Scientist: The target is the large ribosomal subunit protein bL21 from bacteria: MQAVIKTGGKQYKVSEGDILRVEKLTAKEGESLKLDNVLALVDGEKTTIGAPTVKGANVDVSVVSHGKHDKVMIFKMKRRKHYRKTQGHRQNFTELKVTKINAK

The starting binder is: GREARRVVRRILRRAERTGDLAEAIYLFFQFLERMPPSAERERERAYAMFVRGLRRVAARLRRRRRRRARAGQHQ

The two are predicted to dock like this:
Amino acid sequence: MQAVIKTGGKQYKVSEGDILRVEKLTAKEGESLKLDNVLALVDGEKTTIGAPTVKGANVDVSVVSHGKHDKVMIFKMKRRKHYRKTQGHRQNFTELKVTKINAK
Amino acid sequence: GREARRVVRRILRRAERTGDLAEAIYLFFQFLERMPPSAERERERAYAMFVRGLRRVAARLRRRRRRRARAGQHQ
Repeated sequence: MQAVIKTGGKQYKVSEGDILRVEKLTAKEGESLKLDNVLALVDGEKTTIGAPTVKGANVDVSVVSHGKHDKVMIFKMKRRKHYRKTQGHRQNFTELKVTKINAK
Repeated sequence: GREARRVVRRILRRAERTGDLAEAIYLFFQFLERMPPSAERERERAYAMFVRGLRRVAARLRRRRRRRARAGQHQ
């Protein structure tokens, strides 16, 4: 079974056992969470599409770690470096493991 | 409009080719997110078109799988 979820303003296609990096959450490493902003559920060819969410659906996750993305080095950003010299360029993330997808 | 229908058709064609319905839904919701706030009716029409189209794709994929299974039984 797969789900499409939304967290931190971003969408993710997930299966049980997946590891994903999401916008930083305040939960501690090892903590379990339920993500309830489920946009769709897919079980083989059976689909449930939310309008906008699938009511009662949620995804159990555990917090694996927190970290920062490496700085992205692109030449467009370097052309504007003087203008943006003080920016924090590493985005904080929380790494989650999908433990279970609950249809209700 | 015309652009939304084109995007929906493209996503559905990909879904039929790959069999990945979750990806199709993911791509569709990403497209809806990028539509301007003023395009509410267009979002509703695109949503209805996508849901109908995805249902048809899913049905075709089921029939194709069943035909393959039956062909294996008769060989």

Colleague: All structures and effects on binding here are computed predictions, untested by experiment.

Scientist: The first round puts aspartate in place of the binder's Glu23, leucine in place of Ile25, lysine in place of Glu33 and methionine in place of Leu61. On the target, Glu23 grazes Lys13, Ile25 rests against Val4, Ala40, Thr47 and Ile49, Glu33 pairs with Lys6, and Leu61 skims Glu45. Could these changes tighten the hold?

Colleague: No, the predicted hold stays similar, so the start remains the working design. Asp23 forms a salt bridge with Lys13 and Met61 meets Glu45, but Leu25 loses Val4 and Thr47, and Lys33 trades Lys6 for the target's Gly9 backbone. Gains and losses may cancel.

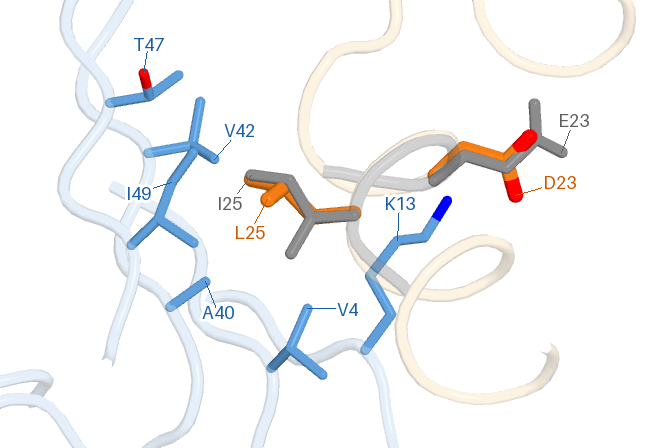
Leucine in place of Ile25 and aspartate in place of Glu23 near target Lys13, Ala40 and Ile49, with old side chains gray, new ones orange and the target blue. Each close-up shows one of several predicted models, with close polar atoms joined by dashes; the text follows the consensus of the predictions, so the two can differ.

Scientist: Does glutamate in place of Arg5, which has no steady contact, with tyrosine in place of Glu33, partner of the target's Lys6, compromise binding?

Colleague: No, it's a predicted improvement and becomes the working design. Tyr33 lies against the target's Lys6 and Leu39, while Glu5 stays clear. A ring covering nonpolar surface may outweigh the lost salt bridge and lost hydrogen bonds to the target's Gln11, though neither change is isolated.

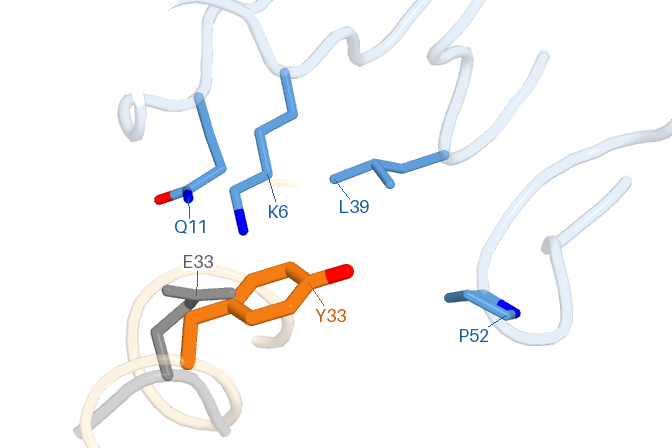
Tyrosine in place of Glu33, with target Lys6 and Leu39.

Scientist: Take glycine in place of Ala22, valine in place of Ile25, lysine in place of Arg62 and isoleucine in place of Arg65. Ala22 touches the target's Gln2, Lys13 and Val42, Ile25 sits on the nonpolar patch around Ile49, and both arginines meet Glu45. Could this weaken the interaction?

Colleague: Yes, it likely weakens it greatly. No reliable placement emerges. Smaller side chains could leave gaps, and glycine tends to destabilize helices.

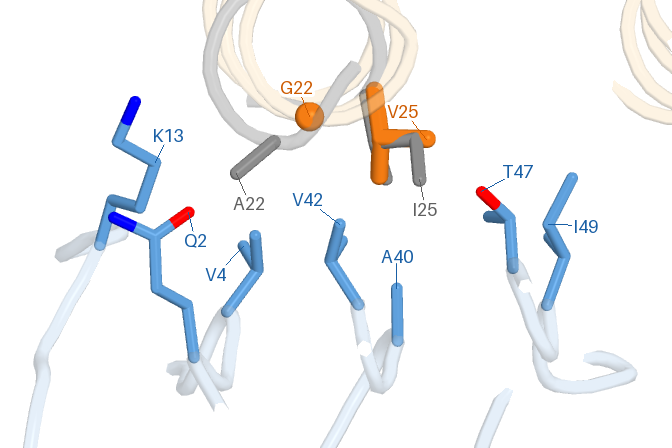
Valine in place of Ile25 and glycine in place of Ala22, with target Val4, Val42 and Ile49.

Scientist: Now valine in place of Leu21, phenylalanine in place of Tyr26, leucine in place of Phe50 and lysine in place of Arg65. On the target, Leu21 touches Glu45 and Thr47, Tyr26 covers Val4, Gln11 and Tyr12, Phe50 meets Ile49, and Arg65 pairs with Glu45. Is this a stronger binder?

Colleague: No, it's predicted to be much weaker. Phe26 keeps its partners, but Val21 shifts to the target's Val42, Leu50 and Lys65 lose touch, and neighbors slip off Thr47 and Ile49. The shorter side chains probably reach too little of the target.

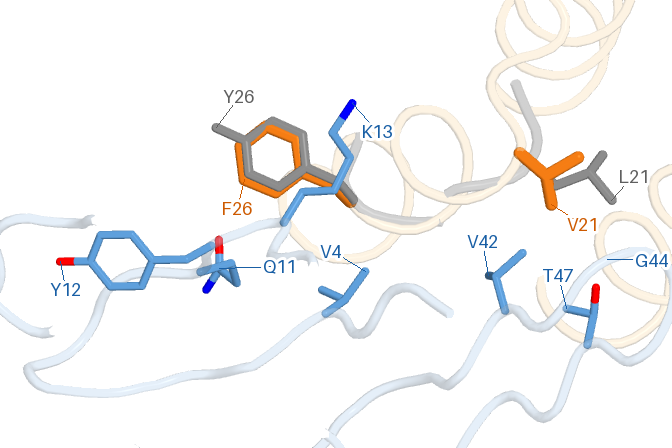
Phenylalanine in place of Tyr26 and valine in place of Leu21, with target Gln11, Tyr12 and Val42.

Scientist: Consider aspartate in place of Glu23, arginine in place of both Tyr26 and Gln30, and tryptophan in place of Ala58. Tyr26 covers the target's Val4, Gln11 and Tyr12; the others only brush Lys13, Gln11 and Glu45, respectively. I wonder whether this makes a weaker binder.

Colleague: Yes, far weaker by prediction, with no dependable pose. Arginines may sit poorly near the target's lysines, and tryptophan may crowd the interface.

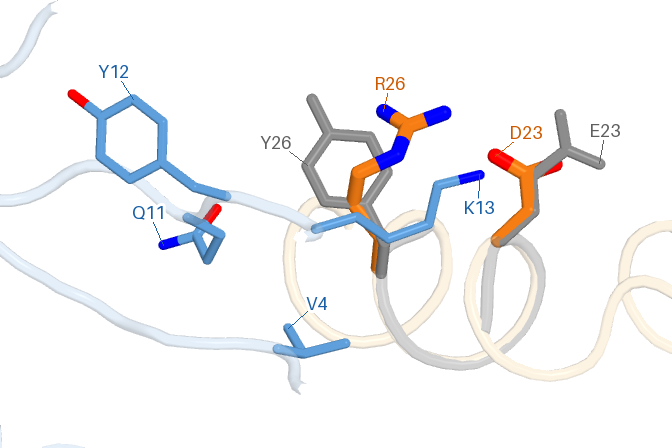
Arginine in place of Tyr26 and aspartate in place of Glu23, overlaid on the earlier pose beside target Gln11 and Lys13.

Scientist: Could phenylalanine in place of Tyr26, with histidine in place of Tyr47, give a tighter hold? Tyr26 lies by the target's Gln11, and Tyr47 runs along its Ile49, Gly50 and Ala51, bonding to the backbone.

Colleague: No, the expected hold is similar, and the working design stays. Phe26 and Gln30 gain hydrogen bonds to Gln11 involving backbone atoms, and Phe29 reaches the target's Pro52. His47 keeps the Gly50 bond and Ala51 but loses Ile49. Position 26 seems not to need its hydroxyl.

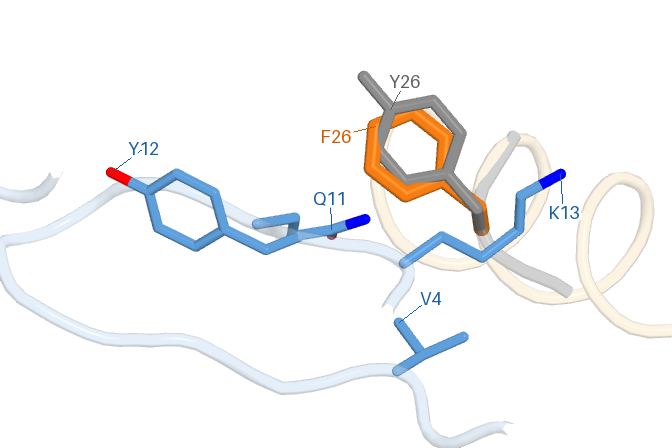
Phenylalanine in place of Tyr26, with target Val4, Gln11 and Tyr12.

Scientist: Next come isoleucine in place of Leu21, leucine in place of Ala22, phenylalanine in place of Glu23 and arginine in place of Ile25. In order, the originals face the target's Thr47, Val42, Lys13 and Ile49. Does this compromise binding?

Colleague: Yes, severely in the prediction, which finds no convincing arrangement. Leu22 may be too bulky, and Arg25 would bury a charge against nonpolar surface.

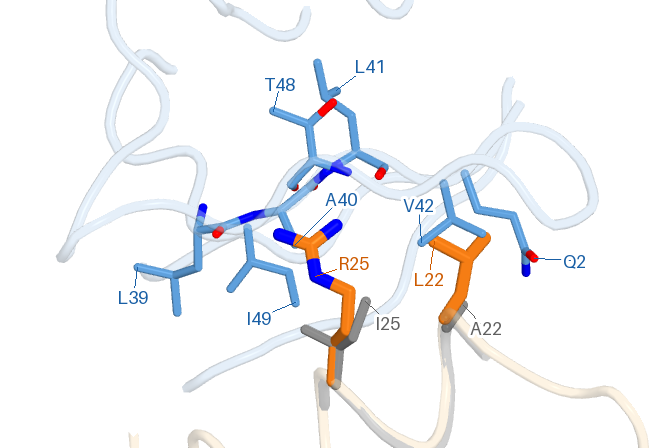
Arginine in place of Ile25 and leucine in place of Ala22, overlaid on the earlier pose near target Ala40, Val42 and Ile49.

Scientist: What about phenylalanine in place of Tyr26, isoleucine in place of Tyr47, valine in place of Phe50 and glutamine in place of Arg65? These positions meet the target's Gln11, Gly50, Ile49 and Glu45, respectively. Could the interaction weaken?

Colleague: Yes, it likely weakens sharply, and the pose is uncertain. Phe26 was tolerated before, so suspicion falls on the others, which remove a hydrogen-bonding ring, nonpolar bulk and a salt bridge.

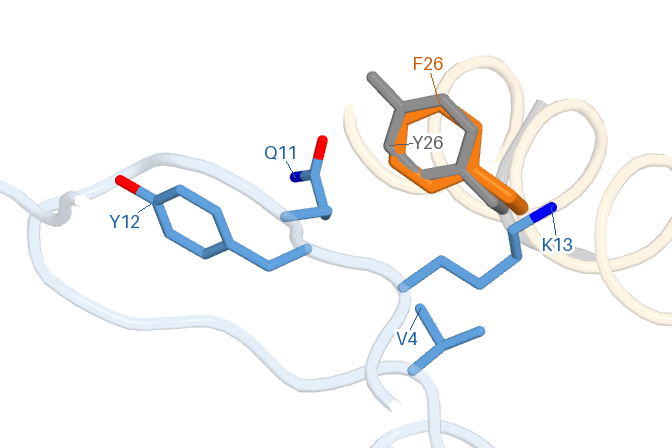
Phenylalanine in place of Tyr26, beside target Gln11, Tyr12 and Lys13.

Scientist: Take phenylalanine in place of Tyr26 and histidine in place of Tyr47 again, adding methionine in place of Leu54 and serine in place of Ala58. Leu54 touches the target's Thr47 and Ile49, and Ala58 grazes Glu45. Is this variant stronger?

Colleague: Yes, it's predicted to be stronger, and all four changes enter the working design. Phe26 and His47 behave as before, Met54 keeps Ile49, and Ser58 hydrogen-bonds to the Glu45 backbone. Since the first pair alone was neutral, the additions probably matter, perhaps by anchoring the third helix.

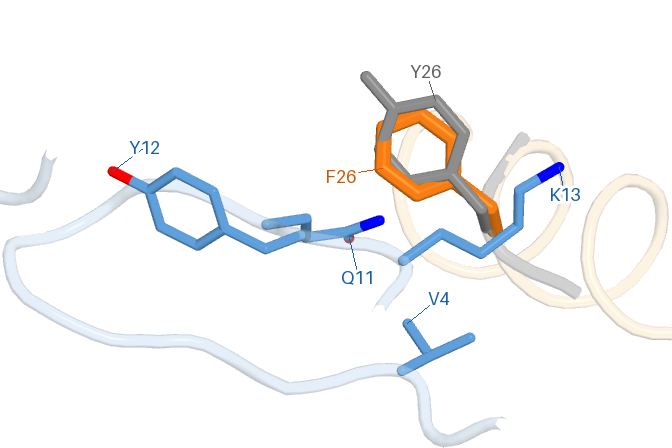
Phenylalanine in place of Tyr26, with target Val4, Gln11, Tyr12 and Lys13.

Scientist: Suppose we have alanine in place of Asp20 and tyrosine in place of Ile25, Phe29 and Arg62. On the target, Asp20 pairs with Lys13, Ile25 and Phe29 share Ile49, Phe29 also covers Leu39 and Pro52, and Arg62 skims Glu45. Might this be a weaker binder?

Colleague: Yes, the prediction is much weaker, without a trustworthy pose. A salt bridge is removed, and the tyrosines may force bulk and hydroxyls into a snug nonpolar patch.

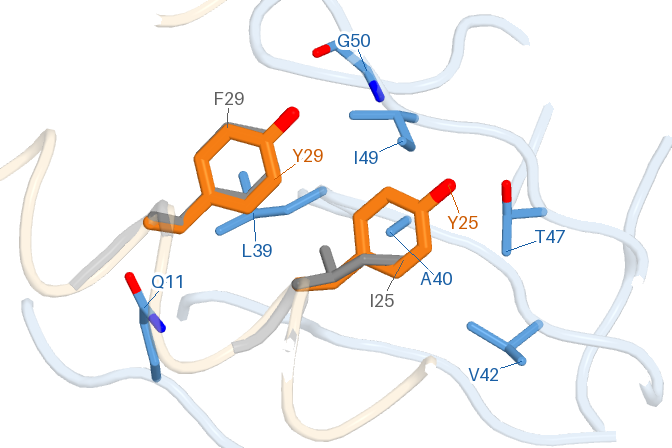
Tyrosine in place of Ile25 and Phe29, overlaid on the earlier pose near target Leu39, Ala40 and Ile49.

Scientist: Could aspartate in place of Tyr33, which leans on the target's Lys6, and glutamate in place of Arg62, which skims its Glu45, tighten the hold?

Colleague: No, the modeled hold is looser. Asp33 bonds with Lys6 and Gln11, but Phe26 loses the target's Tyr12 and its Gln11 hydrogen bond. A salt bridge may be a poor substitute for the ring, and Glu62 could repel Glu45.

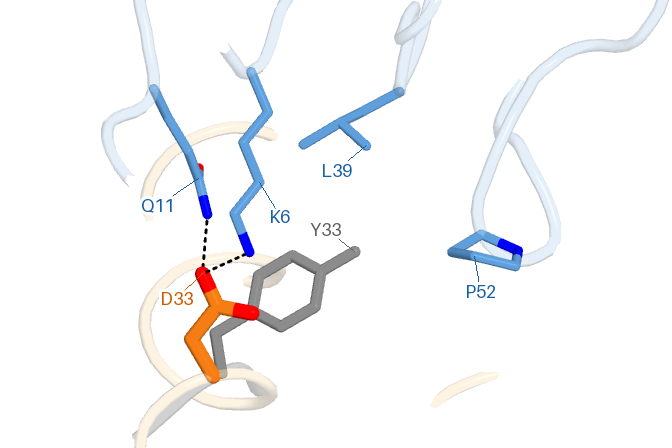
Aspartate in place of Tyr33, with target Lys6 and Gln11.

Scientist: Then leucine in place of Phe26, arginine in place of both Phe29 and Tyr33, and glutamine in place of His47. Those rings meet the target's Tyr12, Leu39, Lys6 and Gly50, respectively. Does this compromise binding?

Colleague: Yes, the predicted loss is large, and the placement unresolved. Removing the rings probably costs close packing, while Arg33 brings like charge toward Lys6.

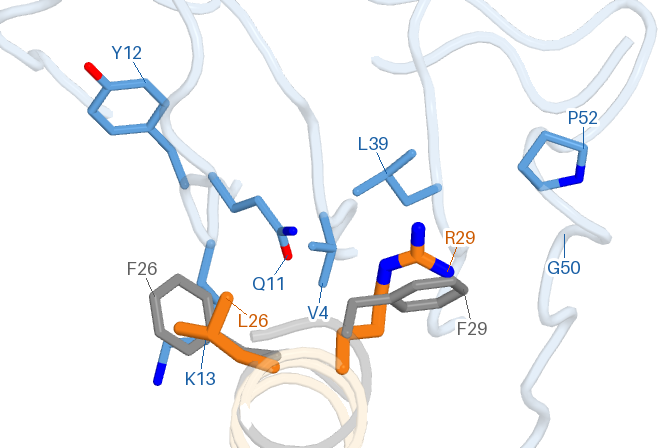
Arginine in place of Phe29 and leucine in place of Phe26, with target Tyr12, Leu39 and Pro52.

Scientist: Could tyrosine in place of Phe26, by the target's Gln11 and Tyr12, with methionine in place of Phe50, against its Ile49, weaken the interaction?

Colleague: Unlikely; it should stay similar, leaving the working design unchanged. Tyr26 keeps the ring contacts and adds the target's Lys13, which Glu23 now pairs with. That may offset lost hydrogen bonds to Gln11 and Met50's faint contact with Ile49.

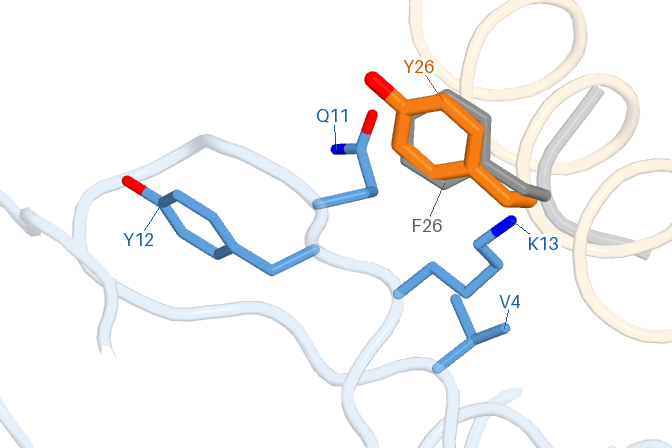
Tyrosine in place of Phe26, with target Gln11, Tyr12 and Lys13.

Scientist: With isoleucine in place of Phe26 and arginine in place of Met54, is the binder stronger? Phe26 covers the target's Val4, Gln11 and Tyr12, and Met54 touches its Ile49.

Colleague: No, it's expected to be far weaker, with no credible pose. Isoleucine may not cover what a flat ring does, and arginine puts charge beside Ile49. Either could be responsible.

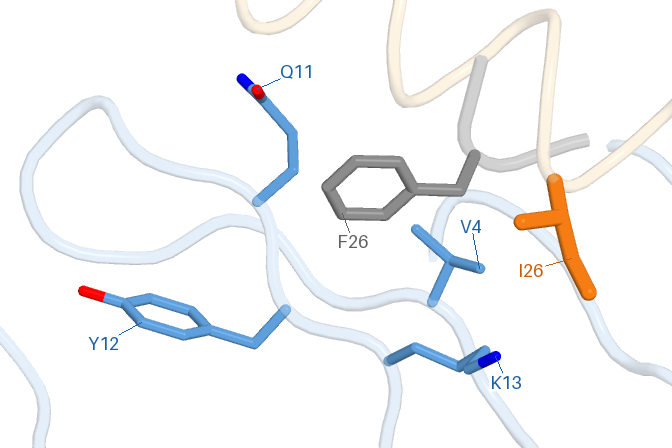
Isoleucine in place of Phe26, with target Val4, Gln11 and Tyr12.

Scientist: Consider glutamine in place of Leu27, phenylalanine in place of Tyr33, alanine in place of Glu42 and valine in place of Leu61. Tyr33 touches the target's Lys6, Leu61 grazes its Glu45, and the others have no steady contact. I wonder whether this binds more weakly.

Colleague: Not weaker; it's predicted to be stronger, and becomes the working design. Phe33 spans the target's Lys6, Leu39 and Pro52, and Glu23 pairs with Lys13, though Ile25 loses Val4 and Ser58 its hydrogen bond. The other new residues add no contacts. A more nonpolar ring may fit better, but its effect isn't isolated.

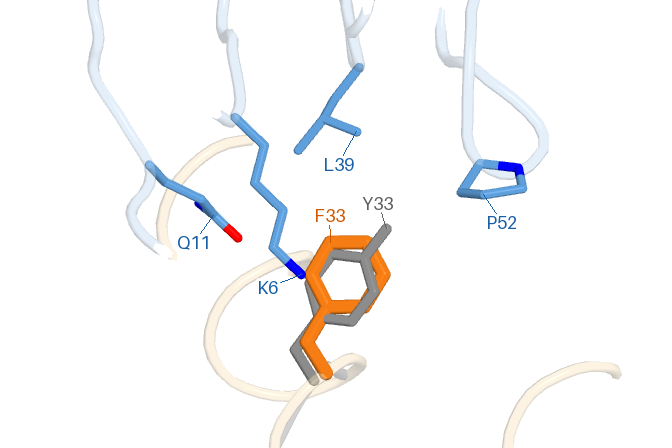
Phenylalanine in place of Tyr33, with target Lys6, Leu39 and Pro52.

Scientist: Could glutamate in place of Ile25, tyrosine in place of both Phe26 and Phe29, and leucine in place of Phe50 tighten the hold? Phe26 lies along the target's Gln11 to Lys13, and the rest converge on its Ile49.

Colleague: No, the predicted hold is far looser, and the pose doubtful. Tyr26 was tolerated earlier, so burying Glu25's charge or Tyr29's hydroxyl, or shrinking position 50, is the likelier cause.

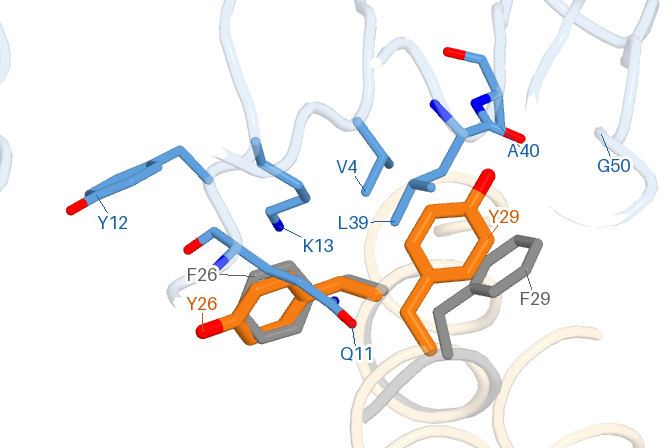
Tyrosine in place of Phe29 and Phe26, overlaid on the earlier pose near target Gln11, Tyr12 and Leu39.

Scientist: Which design comes out best?

Colleague: The one from round fifteen, predicted to bind far better than the start, with a confidently modeled interface: GREAERVVRRILRRAERTGDLAEAIFQFFQFLFRMPPSAERARERAHAMFVRGMRRVSARVRRRRRRRARAGQHQ

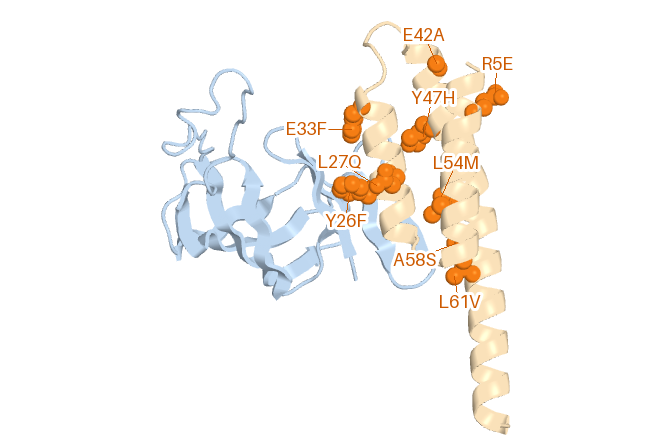
The final complex, target pale blue and binder pale orange, with side chains that differ from the start as orange spheres.

Scientist: What does this target want from a binder?

Colleague: The predictions favor nonpolar cover for the target's Leu39, Ala40, Ile49 and Pro52, supplied by the binder's Ile25, Phe29 and Phe33, with Phe50, Val51 and Met54 also gathering around Ile49. Position 26 suits phenylalanine or tyrosine against the target's Val4 and Gln11 to Lys13. Position 47 suits histidine or tyrosine, bonding to the target's Gly50 backbone. At the edges, the favored design keeps Leu21 and a small Ala22, with Glu23 pairing with the target's Lys13 and Arg65 with its Glu45.

The predictions argue against charge at binder positions 25, 29 or 54, losing the ring at 26, and shrinking or crowding the nonpolar core. Those warnings come from combined changes, so individual blame remains uncertain.